Engineer: The target is a response regulator from Pelagibacterium, with this sequence: MPRQYEDPTRECILVAEDEYLIALGLRQAVLDHGARPIGPFAQVDEALAVLDGRQRVDGAILDINIAGRPVFPVARRLEELGVTFVFATGYDHWTIPRGHAGVERFEKPIDPHAVVSGLLAQLRACAPRGAERERPA

The starting minibinder is: MSRRERLRKFVTWLLEALKDLADYLPDPEDREEARRLAREVERNINDPRLWRRYARRMRDLLVKPEGEEGEIIEEMYNRVV

In silico complex, binder last:
Amino acid sequence: MPRQYEDPTRECILVAEDEYLIALGLRQAVLDHGARPIGPFAQVDEALAVLDGRQRVDGAILDINIAGRPVFPVARRLEELGVTFVFATGYDHWTIPRGHAGVERFEKPIDPHAVVSGLLAQLRACAPRGAERERPA
Amino acid sequence: MSRRERLRKFVTWLLEALKDLADYLPDPEDREEARRLAREVERNINDPRLWRRYARRMRDLLVKPEGEEGEIIEEMYNRVV
């Protein structure tokens, strides 16, 4: 029975990001770190629907702008649920206008592995939830 | 993307943030103002002459709650407006 063999020790990481290449990079980084990606979701309402459902979500990675909408309702719901999350944004198209002198907006390069590693370090350091599971090995 | 199109998108984004976060404003008078402002911005969203003023008015309310949202909004405002 496939559902009876789910590994409860794999963190389920919700990803809310509408930029295709960024979303793929985050998804792959979650997989590469031994966790299970949920999404990526390109719409705020899709992410909210998951949080209202039965899907376990252990952590989340949120862009601040998802298809033109702020991610803040998702962030607030995660706070209500006690779910750890980080903001990881590729907001290049909203940062410094070309030729704008005097203000440098560092695009935080979306290094998907650094984002996922940082989130997972937080989740694993709080291991009381992980008391239900040790990683197989 | 043109500077004007970036500003329009930012005003639209702020409008949604204001609608999402109005109930978190500490002062009840600000909550009422936020709701009234949101309706005003919606009615006039296609008038570019108003976008900078609307962005400022929405930012002024959205930075009042504690939390990361206000910091993010202030930072984006300073870069777009």
């Amino acid at each position: 029975m496939p559902r009876q063999y789910e590994d409860p020790t794999r963190e389920c990481i919700l990803v809310a990001e509408d930029e295709y290449l960024i979303a793929l990079g985050l998804r792959q980084a979650v997989l590469d770190h031994g966790a299970r990606p949920i999404g990526p979701f390109a719409q705020v309402d899709e992410a909210l629907a998951v949080l209202d459902g039965r899907q376990r979500v252990d952590g989340a990675i949120l862009d601040i702008n998802i298809a033109g909408r702020p991610v803040f309702p998702v962030a607030r719901r995660l706070e209500e649920l006690g779910v750890t999350f980080v903001f990881a944004t590729g907001y290049d198209h909203w940062t410094i206008p070309r030729g704008h002198a005097g203000v440098e907006r560092f695009e935080k390069p979306i290094d998907p592995h650094a984002v996922v590693s940082g989130l997972l370090a937080q989740l694993r350091a709080c291991a009381p939830r992980g008391a239900e599971r040790e990683r197989p090995a | 993307m043109s500077r004007r199109e970036r500003l329009r998108k930012f005003v639209t984004w702020l409008l949604e943030a204001l609608k999402d976060l109005a109930d978190y404003l500490p002062d009840p008078e600000d909550r009422e103002e936020a709701r009234r402002l949101a309706r005003e911005v919606e009615r006039n969203i296609n008038d570019p002459r108003l976008w900078r003023r609307y962005a400022r008015r929405m930012r002024d309310l959205l930075v009042k709650p504690e939390g990361e949202e206000g910091e993010i909004i202030e930072e984006m405002y300073n870069r777009v407006v």

Analyst: Every structure and binding outcome here is computed, and none is measured.

Engineer: Label the first trial, R6Q+L21D+E69D+E75F, as a gain, loss or neutral for binding.

Analyst: A large predicted loss, with no reliable pose. In the starting binder, Arg6 hydrogen-bonds to the target backbone at His93 and Thr95, Leu21 rests on target Phe72, and Glu69 and Glu75 form salt bridges with target Arg76 and Arg105. All four change together, so none can be blamed alone. The start remains the reference, the best design so far.

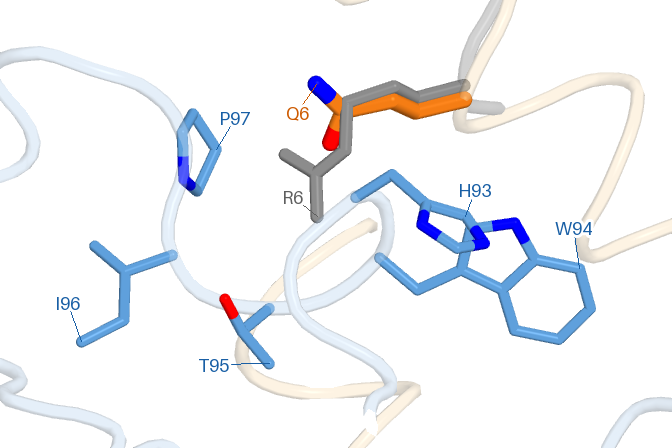
R6Q overlaid on the earlier pose near target His93, Trp94 and Thr95, with the old side chain gray, the new one orange and target residues blue. Each close-up shows one of several predicted models, with close polar atoms joined by dashes; only those that persist from model to model count as bonds in the text.

Engineer: Tell me whether L21E affects binding.

Analyst: It seems to: predicted binding improves. Binder position 21 trades hydrophobic contact with target Phe72 for a salt bridge to target Arg76. The charge pairing plausibly outweighs that loss, along with the packing lost between binder Phe10 and target Trp94. This variant becomes the reference.

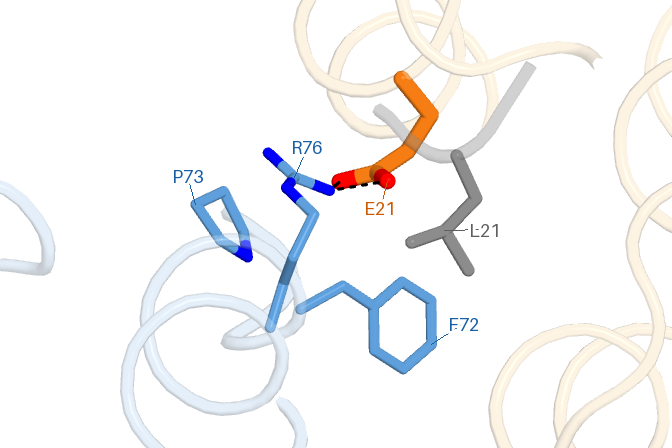
L21E beside target Phe72, Pro73 and Arg76.

Engineer: Is E16Y+E69Y a gain or a loss, in your view?

Analyst: A loss, as modelled. Binder Tyr16 lies against target Arg69, as the glutamate did. Binder Tyr69 keeps target Phe72 and adds Ala75 and Arg76, including a backbone hydrogen bond. However, binder Glu68 loses its salt bridge to target Arg105, which may offset the added contacts.

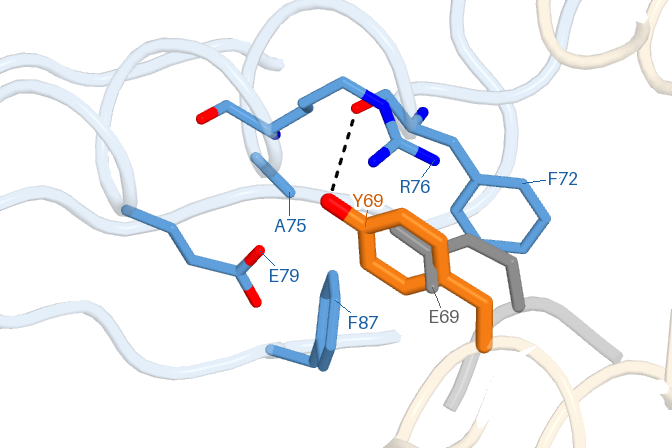
E69Y among target Phe72, Ala75, Arg76 and Glu79.

Engineer: Does A17D+E21P+Y24G+E68V improve affinity?

Analyst: No, predicted affinity drops sharply, and no dependable pose emerges. The mutations remove the binder's Glu21 and Tyr24 side chains from target Arg76, and its Glu68 charge from target Arg105. Proline and glycine could also destabilize the binder's first helix.

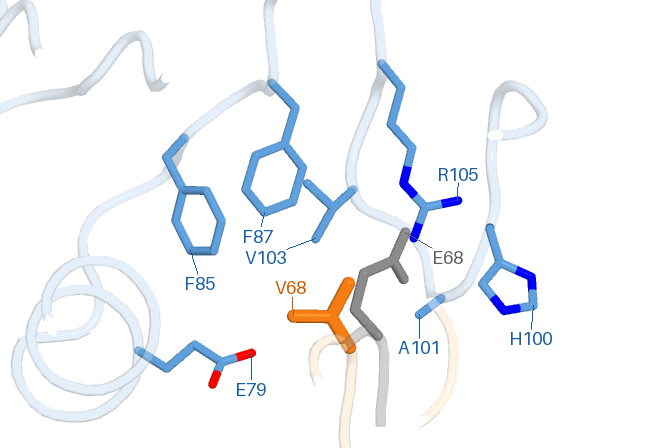
E68V near target Phe85, Phe87, His100 and Arg105.

Engineer: Would D20Q+E69F be a gain or a loss?

Analyst: A predicted loss. Binder position 20 gives up its salt bridge with target Arg69 for a hydrogen bond to the backbone of target Pro70. Binder Phe69 adds packing against target Ala75 and Arg76. The missing charge pair may be the cost, though neither mutation is isolated.

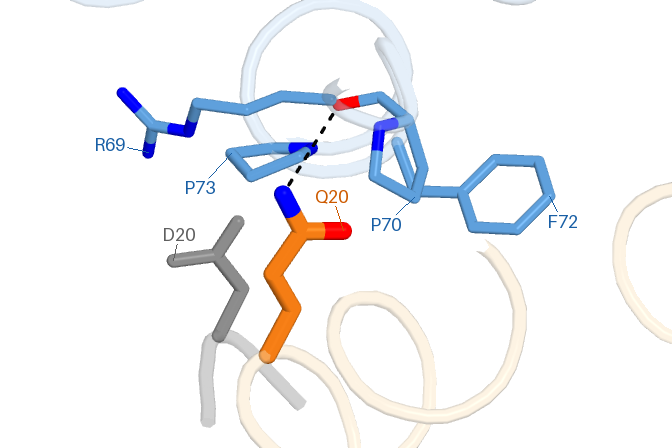
D20Q beside target Arg69, Pro70 and Pro73.

Engineer: Label E29R as gain, loss or neutral.

Analyst: Neutral in the prediction. Binder position 29, on the second helix, makes no lasting target contact with either charge, which probably explains the indifference. The reference still carries only L21E.

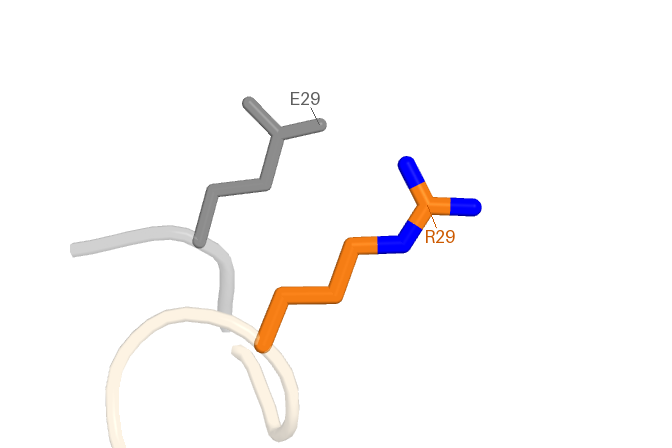
E29R, with no target residue close enough to draw.

Engineer: Does R52K+E69Y+E71P+I72Y affect binding?

Analyst: It seems to: computed binding weakens greatly, leaving the pose uncertain. In the reference, binder Ile72 nestles among target Ile64, Phe72, Phe87 and Arg105, where tyrosine may be too bulky. Proline at binder position 71 removes a salt bridge to target Arg105 and may distort the fourth helix.

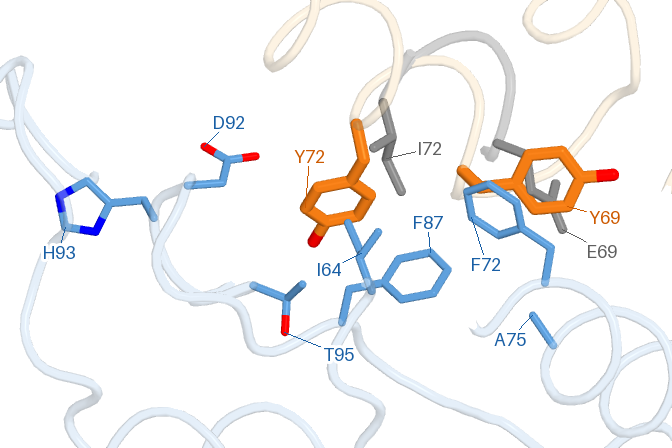
I72Y and E69Y near target Ile64, Phe72, Ala75 and Phe87.

Engineer: Is I72L a gain or a loss, as you read it?

Analyst: A modelled loss. Binder Leu72 still reaches target Ile64, Phe72 and Arg105, but exchanges target Phe87 for Ile96. Leucine and isoleucine are equally large and both hydrophobic, so the shape of the branching seems to matter here.

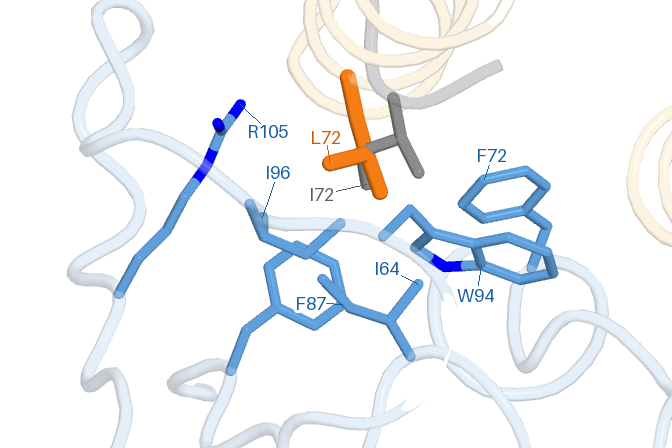
I72L among target Ile64, Phe72, Phe87 and Ile96.

Engineer: Does T12N+E16Y+E68M+E69Y improve affinity?

Analyst: Yes, predicted affinity improves, and all four mutations enter the reference. Binder position 68 leaves target His100 and Arg105 to settle, as methionine, against the hydrophobic Phe85, Phe87 and Val103. Binder Tyr69 replaces a like-charge approach to target Glu79 with a hydrogen bond, and binder Tyr16 covers target Arg69 and Pro70.

Engineer: How does that fit with E16Y+E69Y faring worse?

Analyst: Both trials start from the same reference, so the difference lies in T12N+E68M. Binder position 12 has no steady target contact before or after, making Met68 the likelier contributor, although no variant separates them.

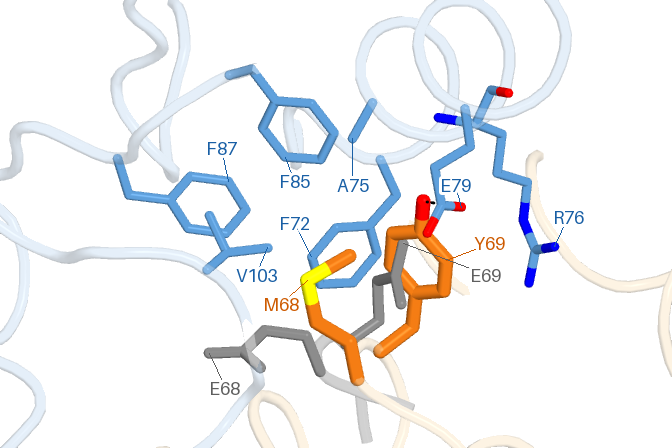
E68M and E69Y with target Phe72, Arg76, Glu79, Phe85, Phe87 and Val103.

Engineer: Would Y24K+R52K+E71P+I72Y be a gain or a loss?

Analyst: A heavy predicted loss, without a trustworthy pose. It shares R52K+E71P+I72Y with an earlier large loss. Binder Arg52 has no steady target contact, so suspicion again falls on a proline within the helix and crowding at binder position 72.

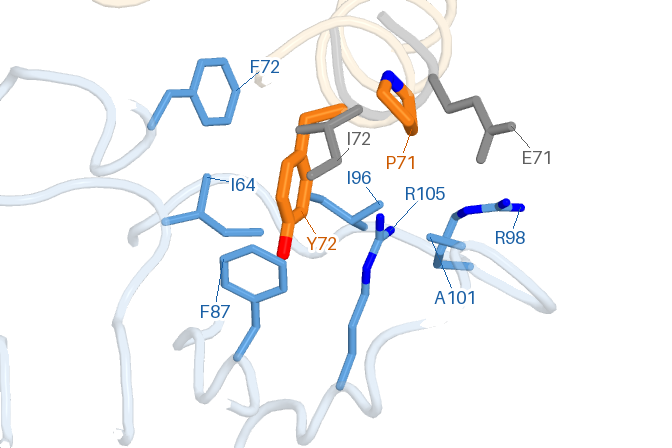
I72Y and E71P overlaid on the earlier pose near target Ile64, Phe72, Phe87 and Arg105.

Engineer: How would you label R6V: gain, loss or neutral?

Analyst: Neutral, as computed. Binder Arg6 only grazes target Trp94 in the reference, whereas valine packs against target Trp94 and Ile96. The pose shifts and other contacts disappear, including binder Met68 with target Val103. These changes may cancel out, and the mutation is not kept.

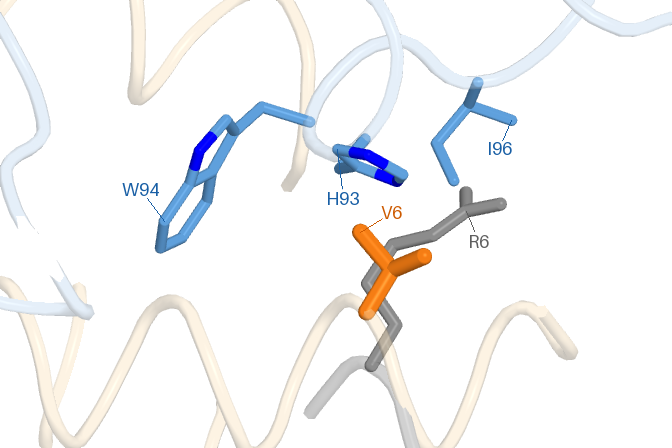
R6V beside target His93, Trp94 and Ile96.

Engineer: Tell me whether W13L+A17L+I72V+R79F affects binding.

Analyst: Predicted binding weakens severely, and the binder cannot be placed with confidence. Its Trp13 spans target Ile64, Asn65, Arg69, Pro70, Phe72 and Trp94, a surface leucine is unlikely to cover. The binder also shortens Ile72 and loses the Arg79 side chain that hydrogen-bonds to target Thr95, so the cause may be shared.

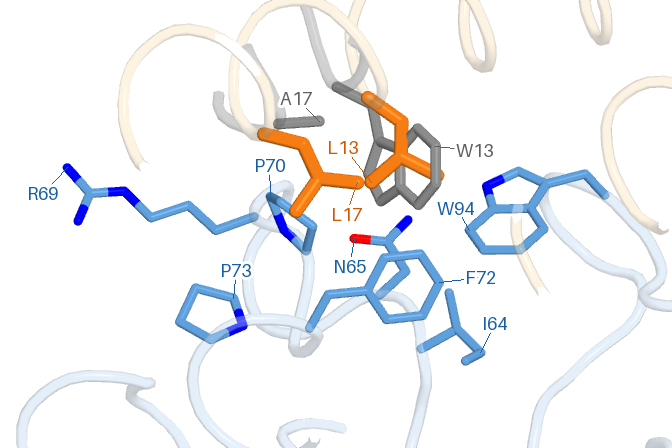
W13L and A17L near target Ile64, Pro70, Phe72 and Trp94.

Engineer: In your view, is A22V+P65L a gain or a loss?

Analyst: A predicted gain, and both mutations join the reference. Neither binder position had a steady target contact. Val22 still has none, Leu65 in a loop only brushes target Arg76, and binder Trp13 loses contact with target Phe72. The contacts do not explain this improvement.

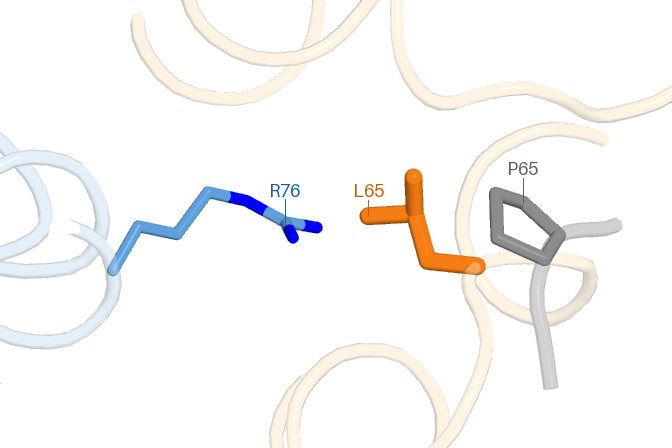
P65L near target Arg76.

Engineer: Does Y16F+E21A improve affinity?

Analyst: No, expected affinity falls steeply. Binder Phe16 keeps target Arg69 and Pro70 but loses Gly68. Binder Ala21 gives up both the salt bridge to target Arg76 and the packing against target Phe72. That looks like the greater sacrifice, though the mutations come together.

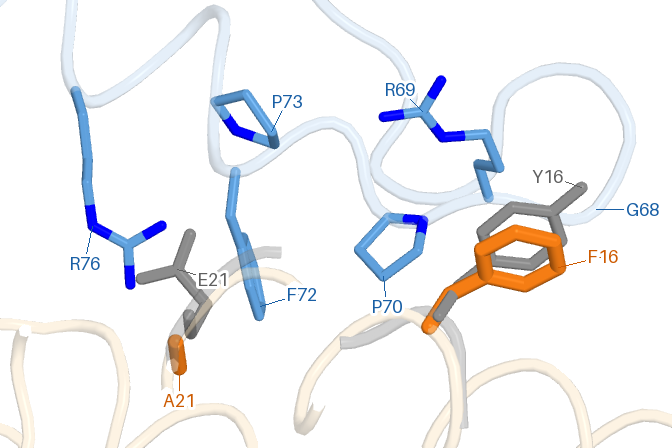
Y16F and E21A with target Gly68, Arg69, Pro70, Phe72 and Arg76.

Engineer: Would F10M+W13A+Y16M+I73H be a gain or a loss?

Analyst: A large computed loss, with no settled pose. The binder's first helix loses the aromatic rings that cover target Trp94, Arg69 and Pro70, and a more polar histidine replaces binder Ile73 beside target Phe72. Reduced hydrophobic packing is a plausible cause.

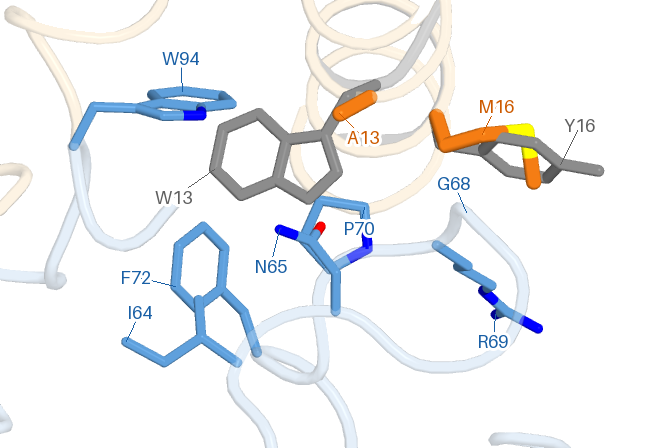
W13A and Y16M near target Asn65, Arg69, Pro70 and Trp94.

Engineer: Label Y69R+I72E as gain, loss or neutral.

Analyst: A major predicted loss, and the pose is unresolved. Binder Ile72 sits against target Phe72 and Phe87, where burying a carboxylate should be costly. Arginine at binder position 69 removes the tyrosine ring and might also be repelled by target Arg76.

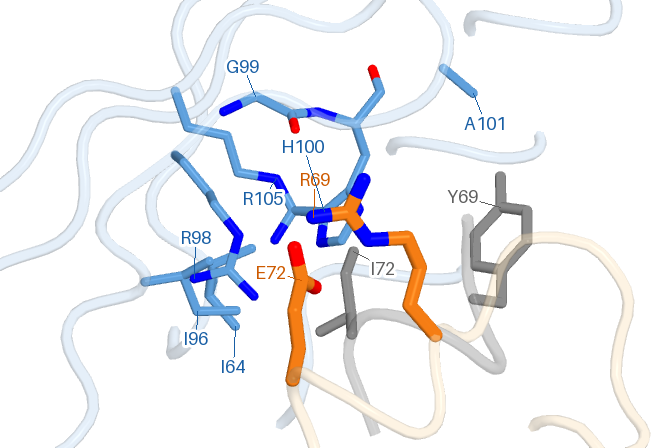
I72E and Y69R overlaid on the earlier pose near target Ile64, Ile96, His100 and Arg105.

Engineer: Does Y69L affect binding?

Analyst: It seems to: modelled binding weakens. Binder Leu69 still touches target Phe72 and Arg76, but loses the packing against target Ala75 and Glu79, and the hydrogen bonds to Glu79 and the Arg76 backbone. This suggests that tyrosine's reach and hydroxyl are useful in this reference.

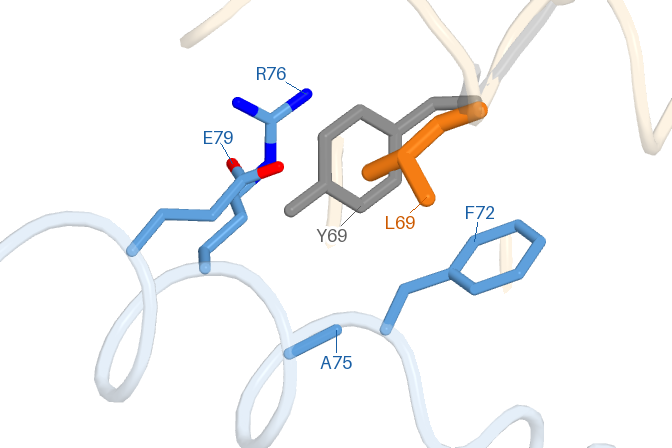
Y69L among target Phe72, Ala75, Arg76 and Glu79.

Engineer: Do you read Y24K as a gain or a loss?

Analyst: Seemingly neither; the prediction is a wash. Binder Lys24 lies along target Arg76 as the tyrosine did, despite the like charges. Its flexible hydrocarbon stem may preserve enough packing. The reference keeps Tyr24.

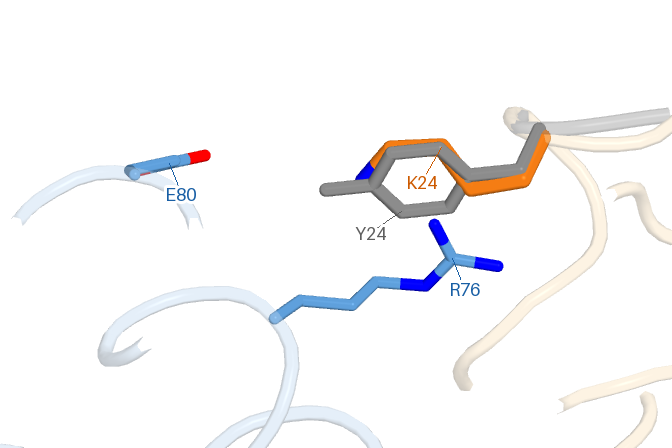
Y24K beside target Arg76 and Glu80.

Engineer: Does Y16E improve affinity?

Analyst: No, predicted affinity is about steady, so Tyr16 stays. Binder Glu16 retains target Arg69 while losing Gly68 and Pro70. This tolerance points toward E21A as the main cost in Y16F+E21A, though Y16F is never tried alone.

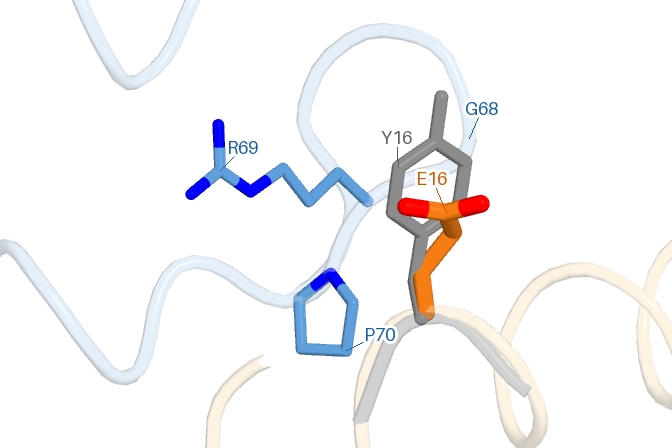
Y16E beside target Gly68, Arg69 and Pro70.

Engineer: Which design is best overall?

Analyst: The one carrying T12N+E16Y+L21E+A22V+P65L+E68M+E69Y. It is predicted to bind far better than the start, with a confidently modelled interface. Its sequence is: MSRRERLRKFVNWLLYALKDEVDYLPDPEDREEARRLAREVERNINDPRLWRRYARRMRDLLVKLEGMYGEIIEEMYNRVV

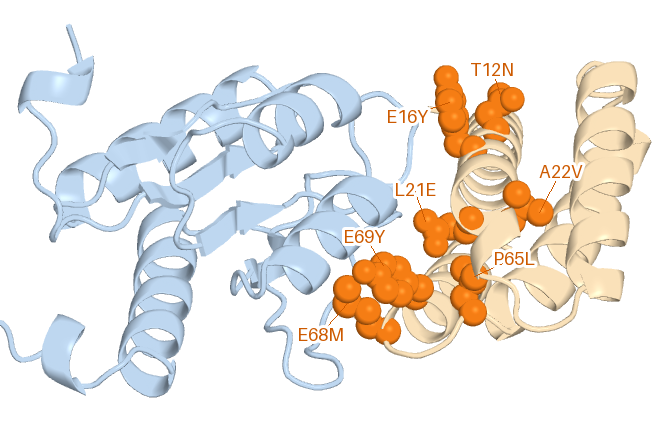
The final complex, with the target pale blue, the binder pale orange and side chains that differ from the start as orange spheres.

Engineer: What does this target want from a binder?

Analyst: The predictions favor two helices covering a hydrophobic surface around target Phe72, Phe87 and Trp94, with acidic side chains meeting the surrounding arginines. On the binder's first helix, that means a broad aromatic at Trp13, Asp20 paired with target Arg69, and Glu21 paired with target Arg76. On its fourth, it means a flexible hydrophobe at Met68, Tyr69 to pack and hydrogen-bond with target Glu79, the branched shape of Ile72, and Glu75 facing target Arg105.

Single mutations support binder Glu21, Tyr69 and Ile72, while the others rest on contacts and combined mutations. Binder positions 6, 16, 24 and 29 tolerate the single changes tried. The predictions disfavor variants that put proline into the contacting helices, shrink binder Trp13, remove the acids at binder positions 20 and 21, or replace binder Ile72, even with leucine.